Q: What is the target, and where does the binder sit?

A: It is an RCK C-terminal domain-containing protein from a Candidatus Bathyarchaeota archaeon. The binder, an antibody Fv, covers a site made mostly of strands, with some loop and helix residues.

Q: The target sequence is: MVLRDIEPHPVLNLAIKAAEETVAQACVTEGSPLVGKTLKEARVQDNTGMWVQVIKRGGKTLRPKGDSRIQNGDVLIASGYSKGVESFKKLASPEQTCQIEE

The starting heavy chain (HC) and light chain (LC) are: VH: QVQLQQSGAEVKKPGESLKISCEASGYRFASFYIGWVRQMPGKGLEWMGIIDPKKLETRYSPPFQGQVTITADRSITTAYLEWSSLKASDTAMYYCARSFPYGIFNKGHPWGQGTLVTVSS VL: DIQMTQSPDSLAVSLGERATINCESSQTLVLDDDENNYLAWYQQKPGQPPKLLISWADFKASGVPDRFSGSGSGTSFTLTISSLQAEDVAVYYCQQNLKYTYTFGQGTRLEIK

Structure prediction before any mutation:
Amino acid sequence: MVLRDIEPHPVLNLAIKAAEETVAQACVTEGSPLVGKTLKEARVQDNTGMWVQVIKRGGKTLRPKGDSRIQNGDVLIASGYSKGVESFKKLASPEQTCQIEE
Amino acid sequence: QVQLQQSGAEVKKPGESLKISCEASGYRFASFYIGWVRQMPGKGLEWMGIIDPKKLETRYSPPFQGQVTITADRSITTAYLEWSSLKASDTAMYYCARSFPYGIFNKGHPWGQGTLVTVSS
Amino acid sequence: DIQMTQSPDSLAVSLGERATINCESSQTLVLDDDENNYLAWYQQKPGQPPKLLISWADFKASGVPDRFSGSGSGTSFTLTISSLQAEDVAVYYCQQNLKYTYTFGQGTRLEIK
């Protein structure tokens, strides 16, 4: 299931596509605007250019369904363009750095 | 754009060594696994093994354990498949394919174009 | 190793008709702790490398036409093409990706009747 089919603004999309493809992990902290939103509501791809592929919660792997709610403590694993990695991590953890194994 | 470019076709004799390559571009090499797949003439697909280029760790499917060596060179973003002594039964098409480390990926994985290896007297 | 068995080995279907390909695994492809089915479907056209169609048993990959769908769980899975098109002539493989070795089914050749 894709989180969202609507593409970002054309100019932003072109800049994002020019960057190298990568995989990134981000932990969701209490202050994150993601907490309590579904993946559909969060619009992570639109906001960062990163596409959530896996959610890790309590050591378990969760399929990223559009109606799945993001929780404090989730680790989001996403693929996308390298220029979006910083904003993706900041969206998940805006006020603090959390440590995750790469 | 993400690409996996494989080395060219090979014609070899039994007992010879061979190392074929898969050069990756357009993505961060260490972020994804690379696997090798054999397809014997007129037959289906067989996973041979995978390599984690970040850790340089490999895992082999049982029929291929000890039969081939998979390596990678991060400095030139290239994975390799190597035989120390080819057999006629190694005649096949060999593909490299990018694989997601977490086993779940809904974007198409890039595959190399294939390297035809022919081993005959 | 998890063995994957497809049926039928070959299938001829008229344009615009439904094609159904089955896949069975020797053991469940669901992990105890998550309800995910670790099963993929691939399409291989002559002279080309394989292309991913479906992951997670029922989740279409990007760019795959709506006529393709996957279903099933546990040990029994189905790929359906709801209205066959000429460009769908190919060999189709199921693949388990629960545990390495990521074994493939033997393939199903789909042809126009």

How should I read the results?

A: Every complex is a computed model, and every outcome a prediction rather than a measurement. Numbering is sequential along each chain. Residues labelled HC or LC are the binder's.

Q: What does HC F29→N/K107→D do?

A: It is computed to be strongly unfavorable. HC F29 has no steady target contact, while HC K107 rests against target W51. The variant cannot be placed reliably, so the cause is unclear.

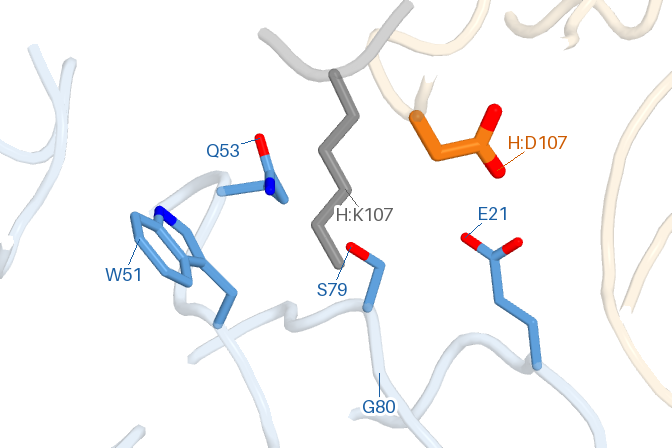
HC K107→D on the earlier pose near target W51 and Q53, with the old side chain gray, the new orange and target residues blue. Here and below, any dashes link polar atoms that lie close in one sampled model; the text goes by what most predictions agree on, which may be fewer bonds.

Q: And HC Y27→A/R28→K/F100→Y?

A: This is computed to be unfavorable. Originally HC Y27 touches target E21, HC R28 hydrogen-bonds through its backbone to target E20 and E21, and HC F100 covers target V23 and Q53. Without a dependable new pose, their effects cannot be separated.

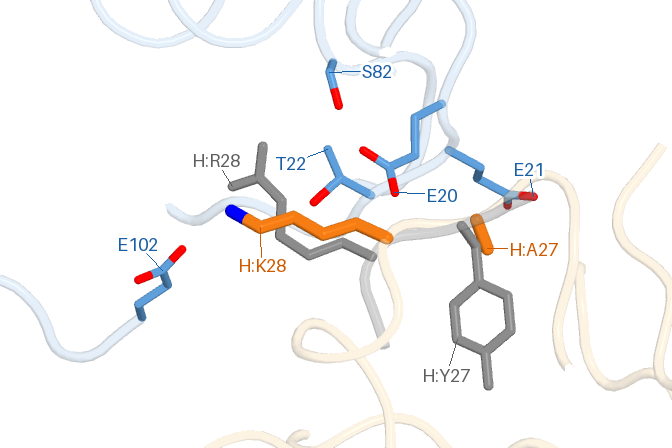
HC Y27→A/R28→K beside target E20, E21 and T22.

Q: What about HC F32→I/K107→Q with LC D33→G?

A: The round is computed to be very unfavorable, leaving the start as the current lead. The replaced residues contact target V23, W51 and K60, respectively. Disturbing three loops together may be too much, though the new arrangement is uncertain.

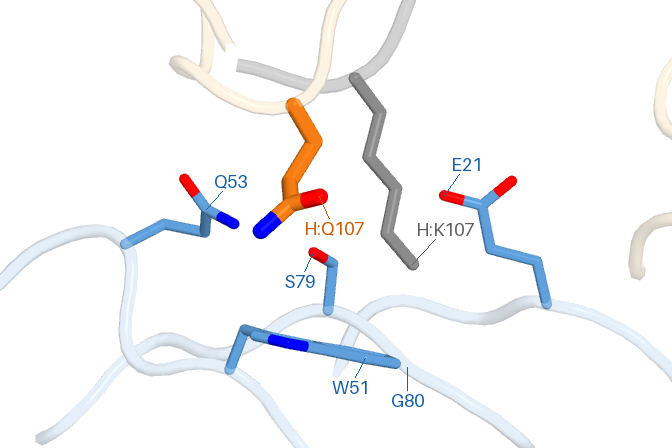
HC K107→Q near target W51 and Q53.

Q: How does HC Y102→F with LC F59→R fare?

A: It is computed to be favorable and becomes the current lead. HC 102, in CDR-H3, loses its hydrogen bond to target Q25 but still lies against V23, Q25 and I77, suggesting the ring matters more than the hydroxyl. LC 59 grazes target R63 before and after, and now Q53 too. Neither substitution can be credited alone.

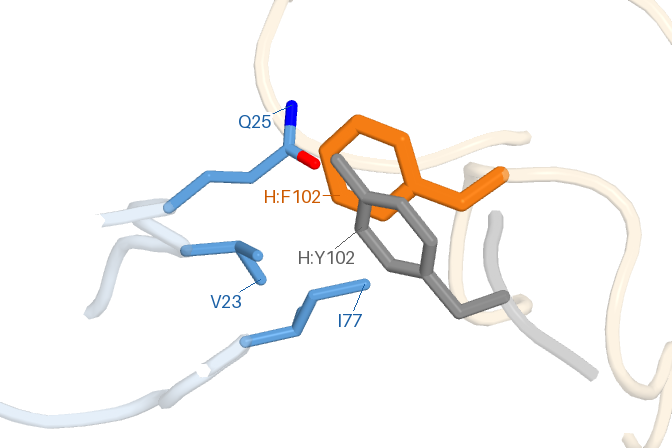
HC Y102→F on the new pose, with target V23, Q25 and I77.

Q: And HC K55→V/F105→L?

A: Against the current lead, the pair is computed to be strongly unfavorable. HC K55 only brushes target E102, and HC F105 now has no steady contact. No trustworthy pose emerges, and the old contacts do not explain the drop.

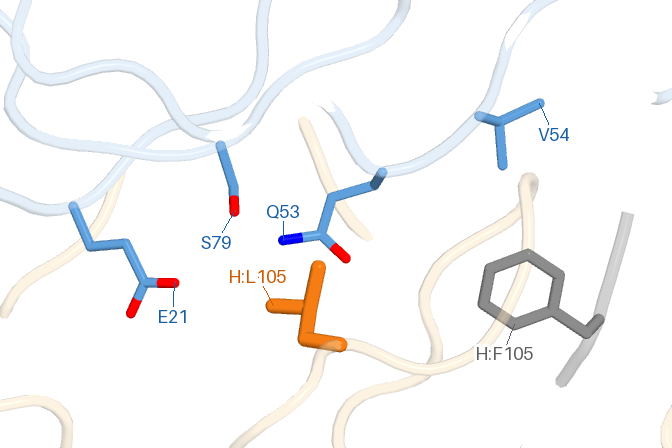
HC F105→L on the earlier pose, near target Q53 and S79.

Q: What comes of HC F32→M with LC Y38→N/R59→F?

A: These are computed to be very unfavorable together. HC F32 spans target E21, T22 and V23, whereas both LC residues make only glancing contacts. Methionine may cover that strand less well than a flat ring, but there is no reliable pose to check.

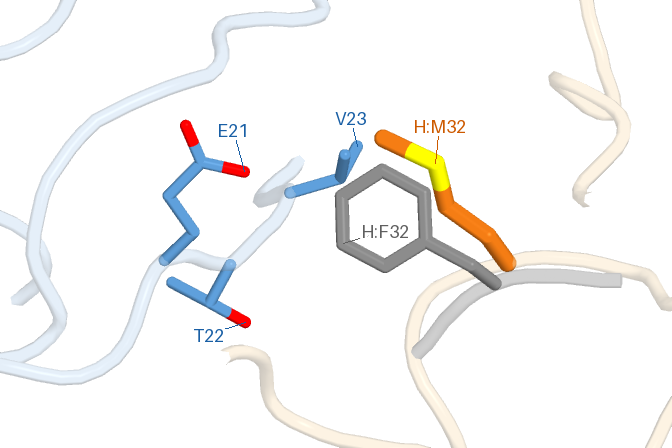
HC F32→M beside target E21, T22 and V23.

Q: What about HC Y27→I/F100→V?

A: That is computed to be unfavorable. The original rings cover target E21, V23, Q53 and S79; the smaller replacements just graze E20, E21 and V23. The binder shifts, and HC F102 leaves target V23 and Q25. Aromatic bulk probably helps seat these loops.

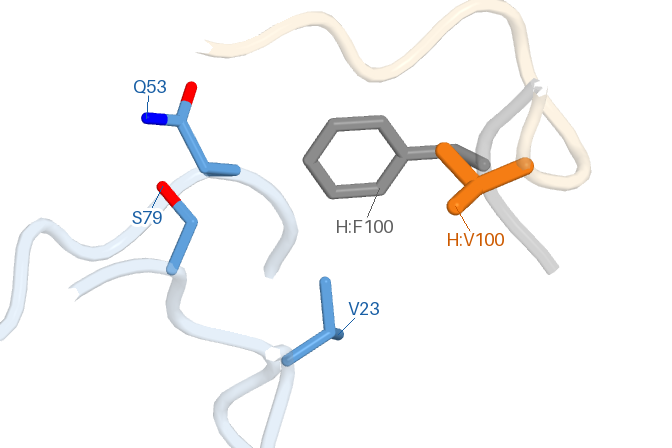
HC F100→V with target V23, Q53 and S79.

Q: And HC R28→Q with LC N36→W?

A: The combination is computed to be strongly unfavorable. In the current lead, HC R28 forms a salt bridge with target E20 and a hydrogen bond to S82, while LC N36 bonds to the target T61 backbone. Glutamine lacks the charge and tryptophan may crowd the backbone, although the variant's placement is unresolved.

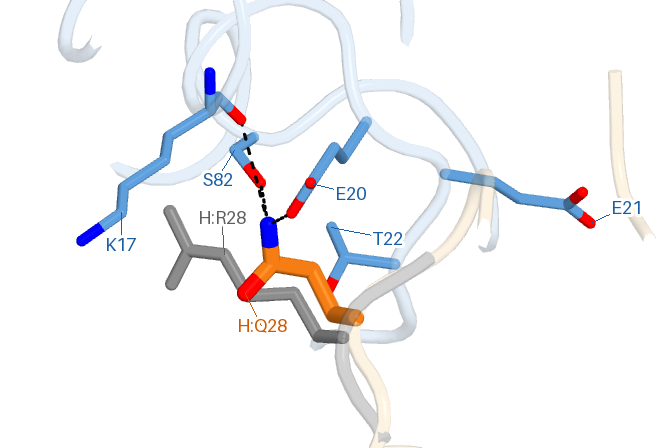
HC R28→Q near target E20, T22 and S82.

Q: What does HC F100→Y with LC L31→E give?

A: Computed to be favorable, it becomes the current lead. HC 100 keeps target V23 and trades contact with Q53 and S79 for a hydrogen bond to E21, while HC I104 picks up target Q53. LC 31 has no steady contact either way. The hydroxyl plausibly helps, though it does not rescue the earlier round that also alters HC Y27 and R28.

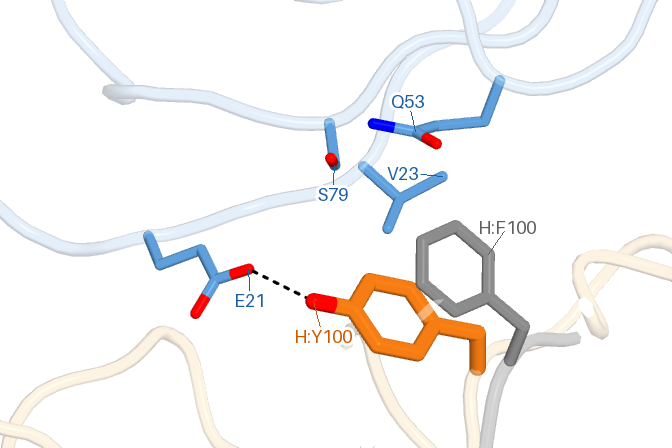
HC F100→Y with target E21, V23 and Q53.

Q: And HC K54→R with LC D33→N?

A: This pair is computed to be unfavorable. HC 54 goes from simple contact to a salt bridge with target E102, and LC 33 still only skims target K60. Those contacts leave the loss unexplained.

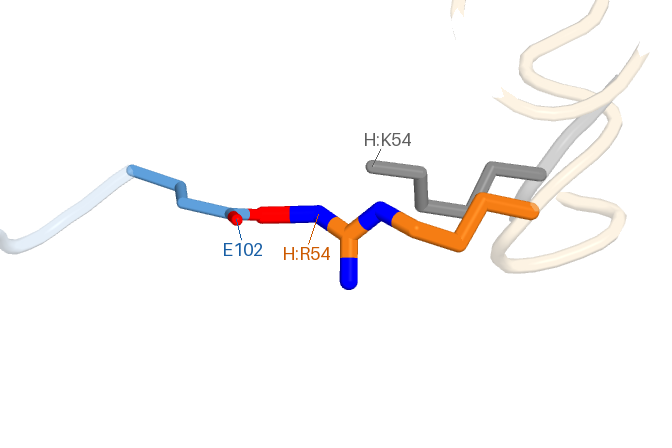
HC K54→R beside target E102.

Q: How about HC G26→A with LC W56→F?

A: The change is computed to be very unfavorable. HC 26 brushes target E20 and E21 either way. LC W56 spreads across target V54, R63 and P64, but phenylalanine reaches only R63. The binder moves and LC D58 loses its salt bridge to target R63, so the larger ring may steady CDR-L2.

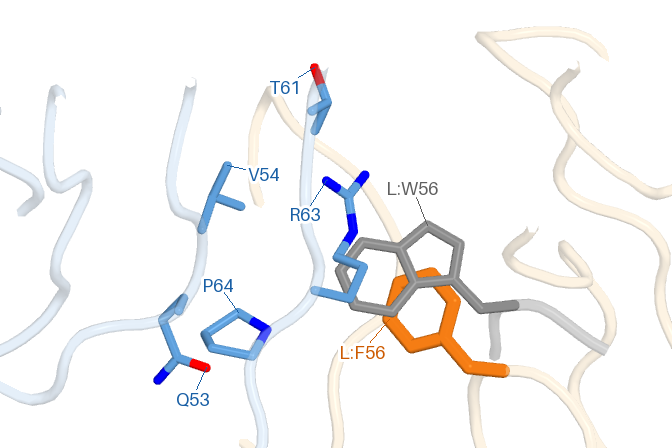
LC W56→F with target V54, R63 and P64.

Q: And HC Y100→F with LC Y38→W?

A: It is computed to be unfavorable. LC 38 makes fuller contact with target T61, but HC 100 loses its hydrogen bond to target E21. The pose shifts, and the salt bridge from HC R28 to target E20 breaks. This fits a useful hydroxyl, though the tryptophan could also be responsible.

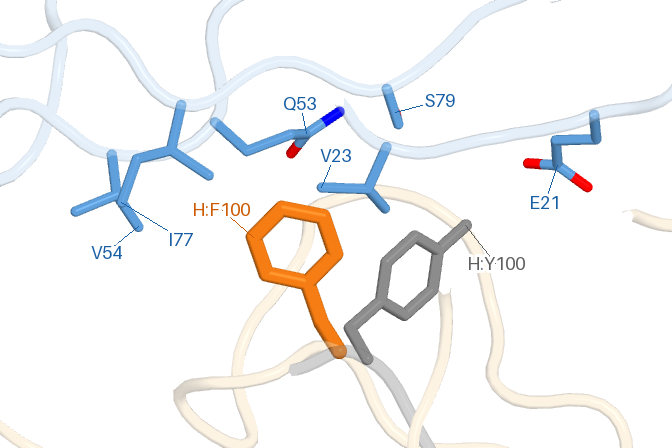
HC Y100→F near target E21, V23, Q53 and I77.

Q: What happens with HC S99→K/F105→L and LC D34→N?

A: The trio is computed to be favorable and carries forward as the current lead. LC 34 goes from resting against target T61 to hydrogen-bonding with its backbone, which suits an amide able to donate hydrogen bonds. Neither HC position has steady target contact before or after, though both might shape CDR-H3. HC F105→L is evidently tolerated here.

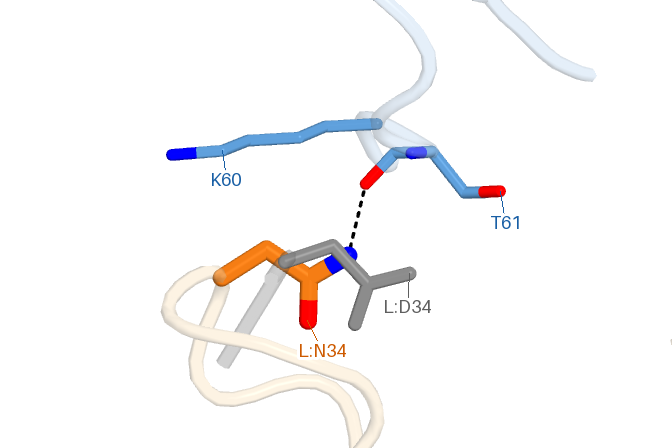
LC D34→N beside target K60 and T61.

Q: And HC R28→Y/K107→S?

A: Together they are computed to be unfavorable. HC 28 retains its backbone pairing with target E21 but loses the salt bridge to target E20 and hydrogen bonds to K17 and S82. HC 107 lets go of target Q53. A ring seemingly cannot replace arginine's charged, many-donor tip.

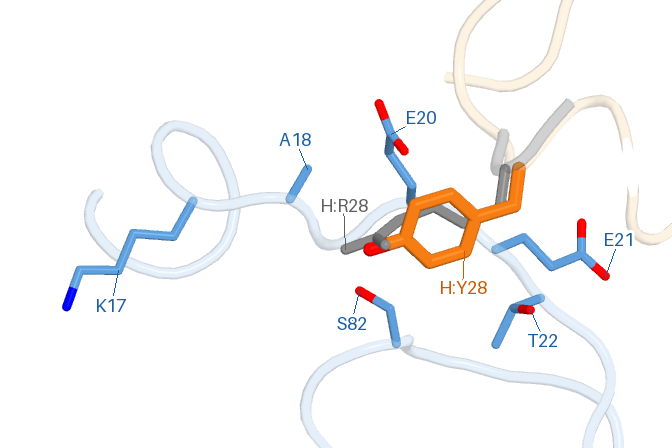
HC R28→Y among target K17, E20, E21 and S82.

Q: What about HC Y100→L with LC N36→D?

A: That round is computed to be strongly unfavorable. HC 100 leaves target E21 and V23 for Q53, and HC F102 also loses target V23. LC 36 moves its hydrogen bond from the backbone of target T61 to that of R63 and gains a salt bridge with target K65, apparently too little compensation.

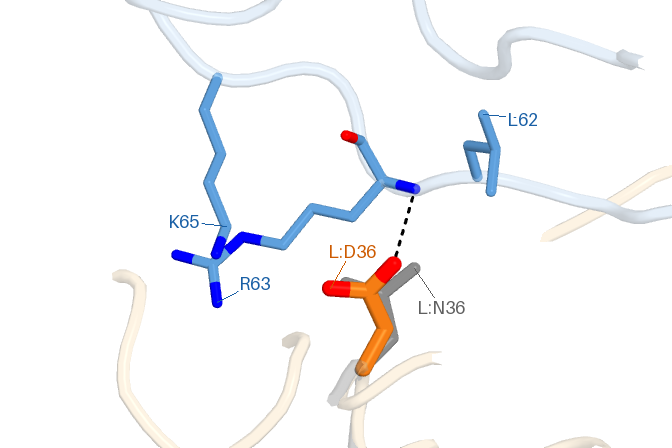
LC N36→D on the new pose, with target L62, R63 and K65.

Q: How does HC F102→Y/G103→V with LC D32→E do?

A: It is computed to be unfavorable. HC 102 still meets target V23, Q25 and I77, HC 103 now grazes target T61 as well as V54, and LC 32 remains without steady contact. Losing glycine might strain the loop, but the contacts show no clear cause.

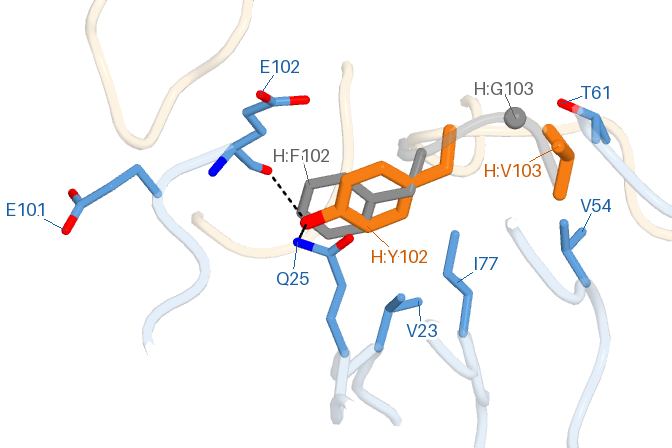
HC F102→Y/G103→V near target V23, Q25, V54 and I77.

Q: And HC G26→H/Y27→R with LC N36→D?

A: This set is computed to be very unfavorable. Beforehand, HC G26 skims target E20 and E21, HC Y27 leans on target E21, and LC N36 engages target T61 and R63. No convincing pose results. Both rounds containing LC N36→D fare badly, but neither isolates it.

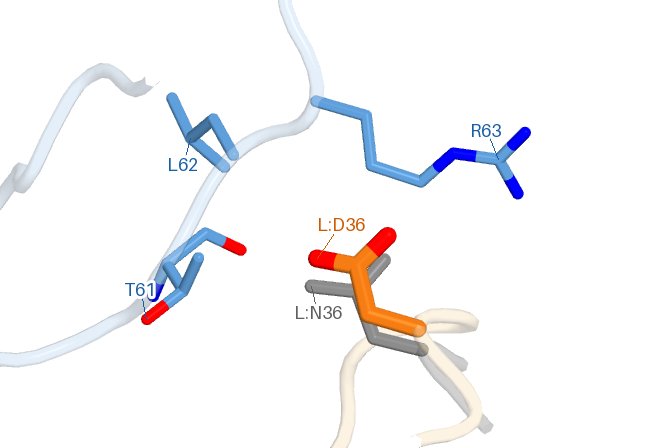
LC N36→D on the earlier pose, with target T61, L62 and R63.

Q: Which design is best overall?

A: The one carrying HC S99→K/F100→Y/Y102→F/F105→L and LC L31→E/D34→N/F59→R. It is computed to be far more favorable than the start, with moderate confidence in its modelled interface.

Its sequences are: VH: QVQLQQSGAEVKKPGESLKISCEASGYRFASFYIGWVRQMPGKGLEWMGIIDPKKLETRYSPPFQGQVTITADRSITTAYLEWSSLKASDTAMYYCARKYPFGILNKGHPWGQGTLVTVSS VL: DIQMTQSPDSLAVSLGERATINCESSQTLVEDDNENNYLAWYQQKPGQPPKLLISWADRKASGVPDRFSGSGSGTSFTLTISSLQAEDVAVYYCQQNLKYTYTFGQGTRLEIK

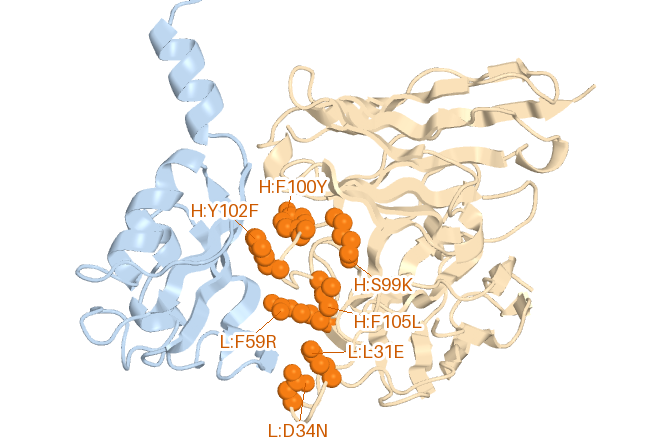
The final complex, with the target pale blue, the binder pale orange and side chains that differ from the start as orange spheres.

Q: What does this target want from a binder?

A: The predictions favor polar partners for target E20 and E21: salt bridges from HC R28 and R98, and a hydrogen bond from HC Y100. They favor rings at HC 27 and 32 along target E21 to V23, and hydrophobic cover from HC F102 and I104 over target V23 and I77. The amides of LC N34 and N36 meet the target T61 backbone, while the broad LC W56 and acidic LC D58 hold target R63.

Since substitutions always come in groups, individual preferences remain inferences. Still, the predictions argue against shrinking the interface rings at HC 27, 32 and 100 or LC 56, replacing HC R28 or LC N36, and assuming that an extra salt bridge means a better design.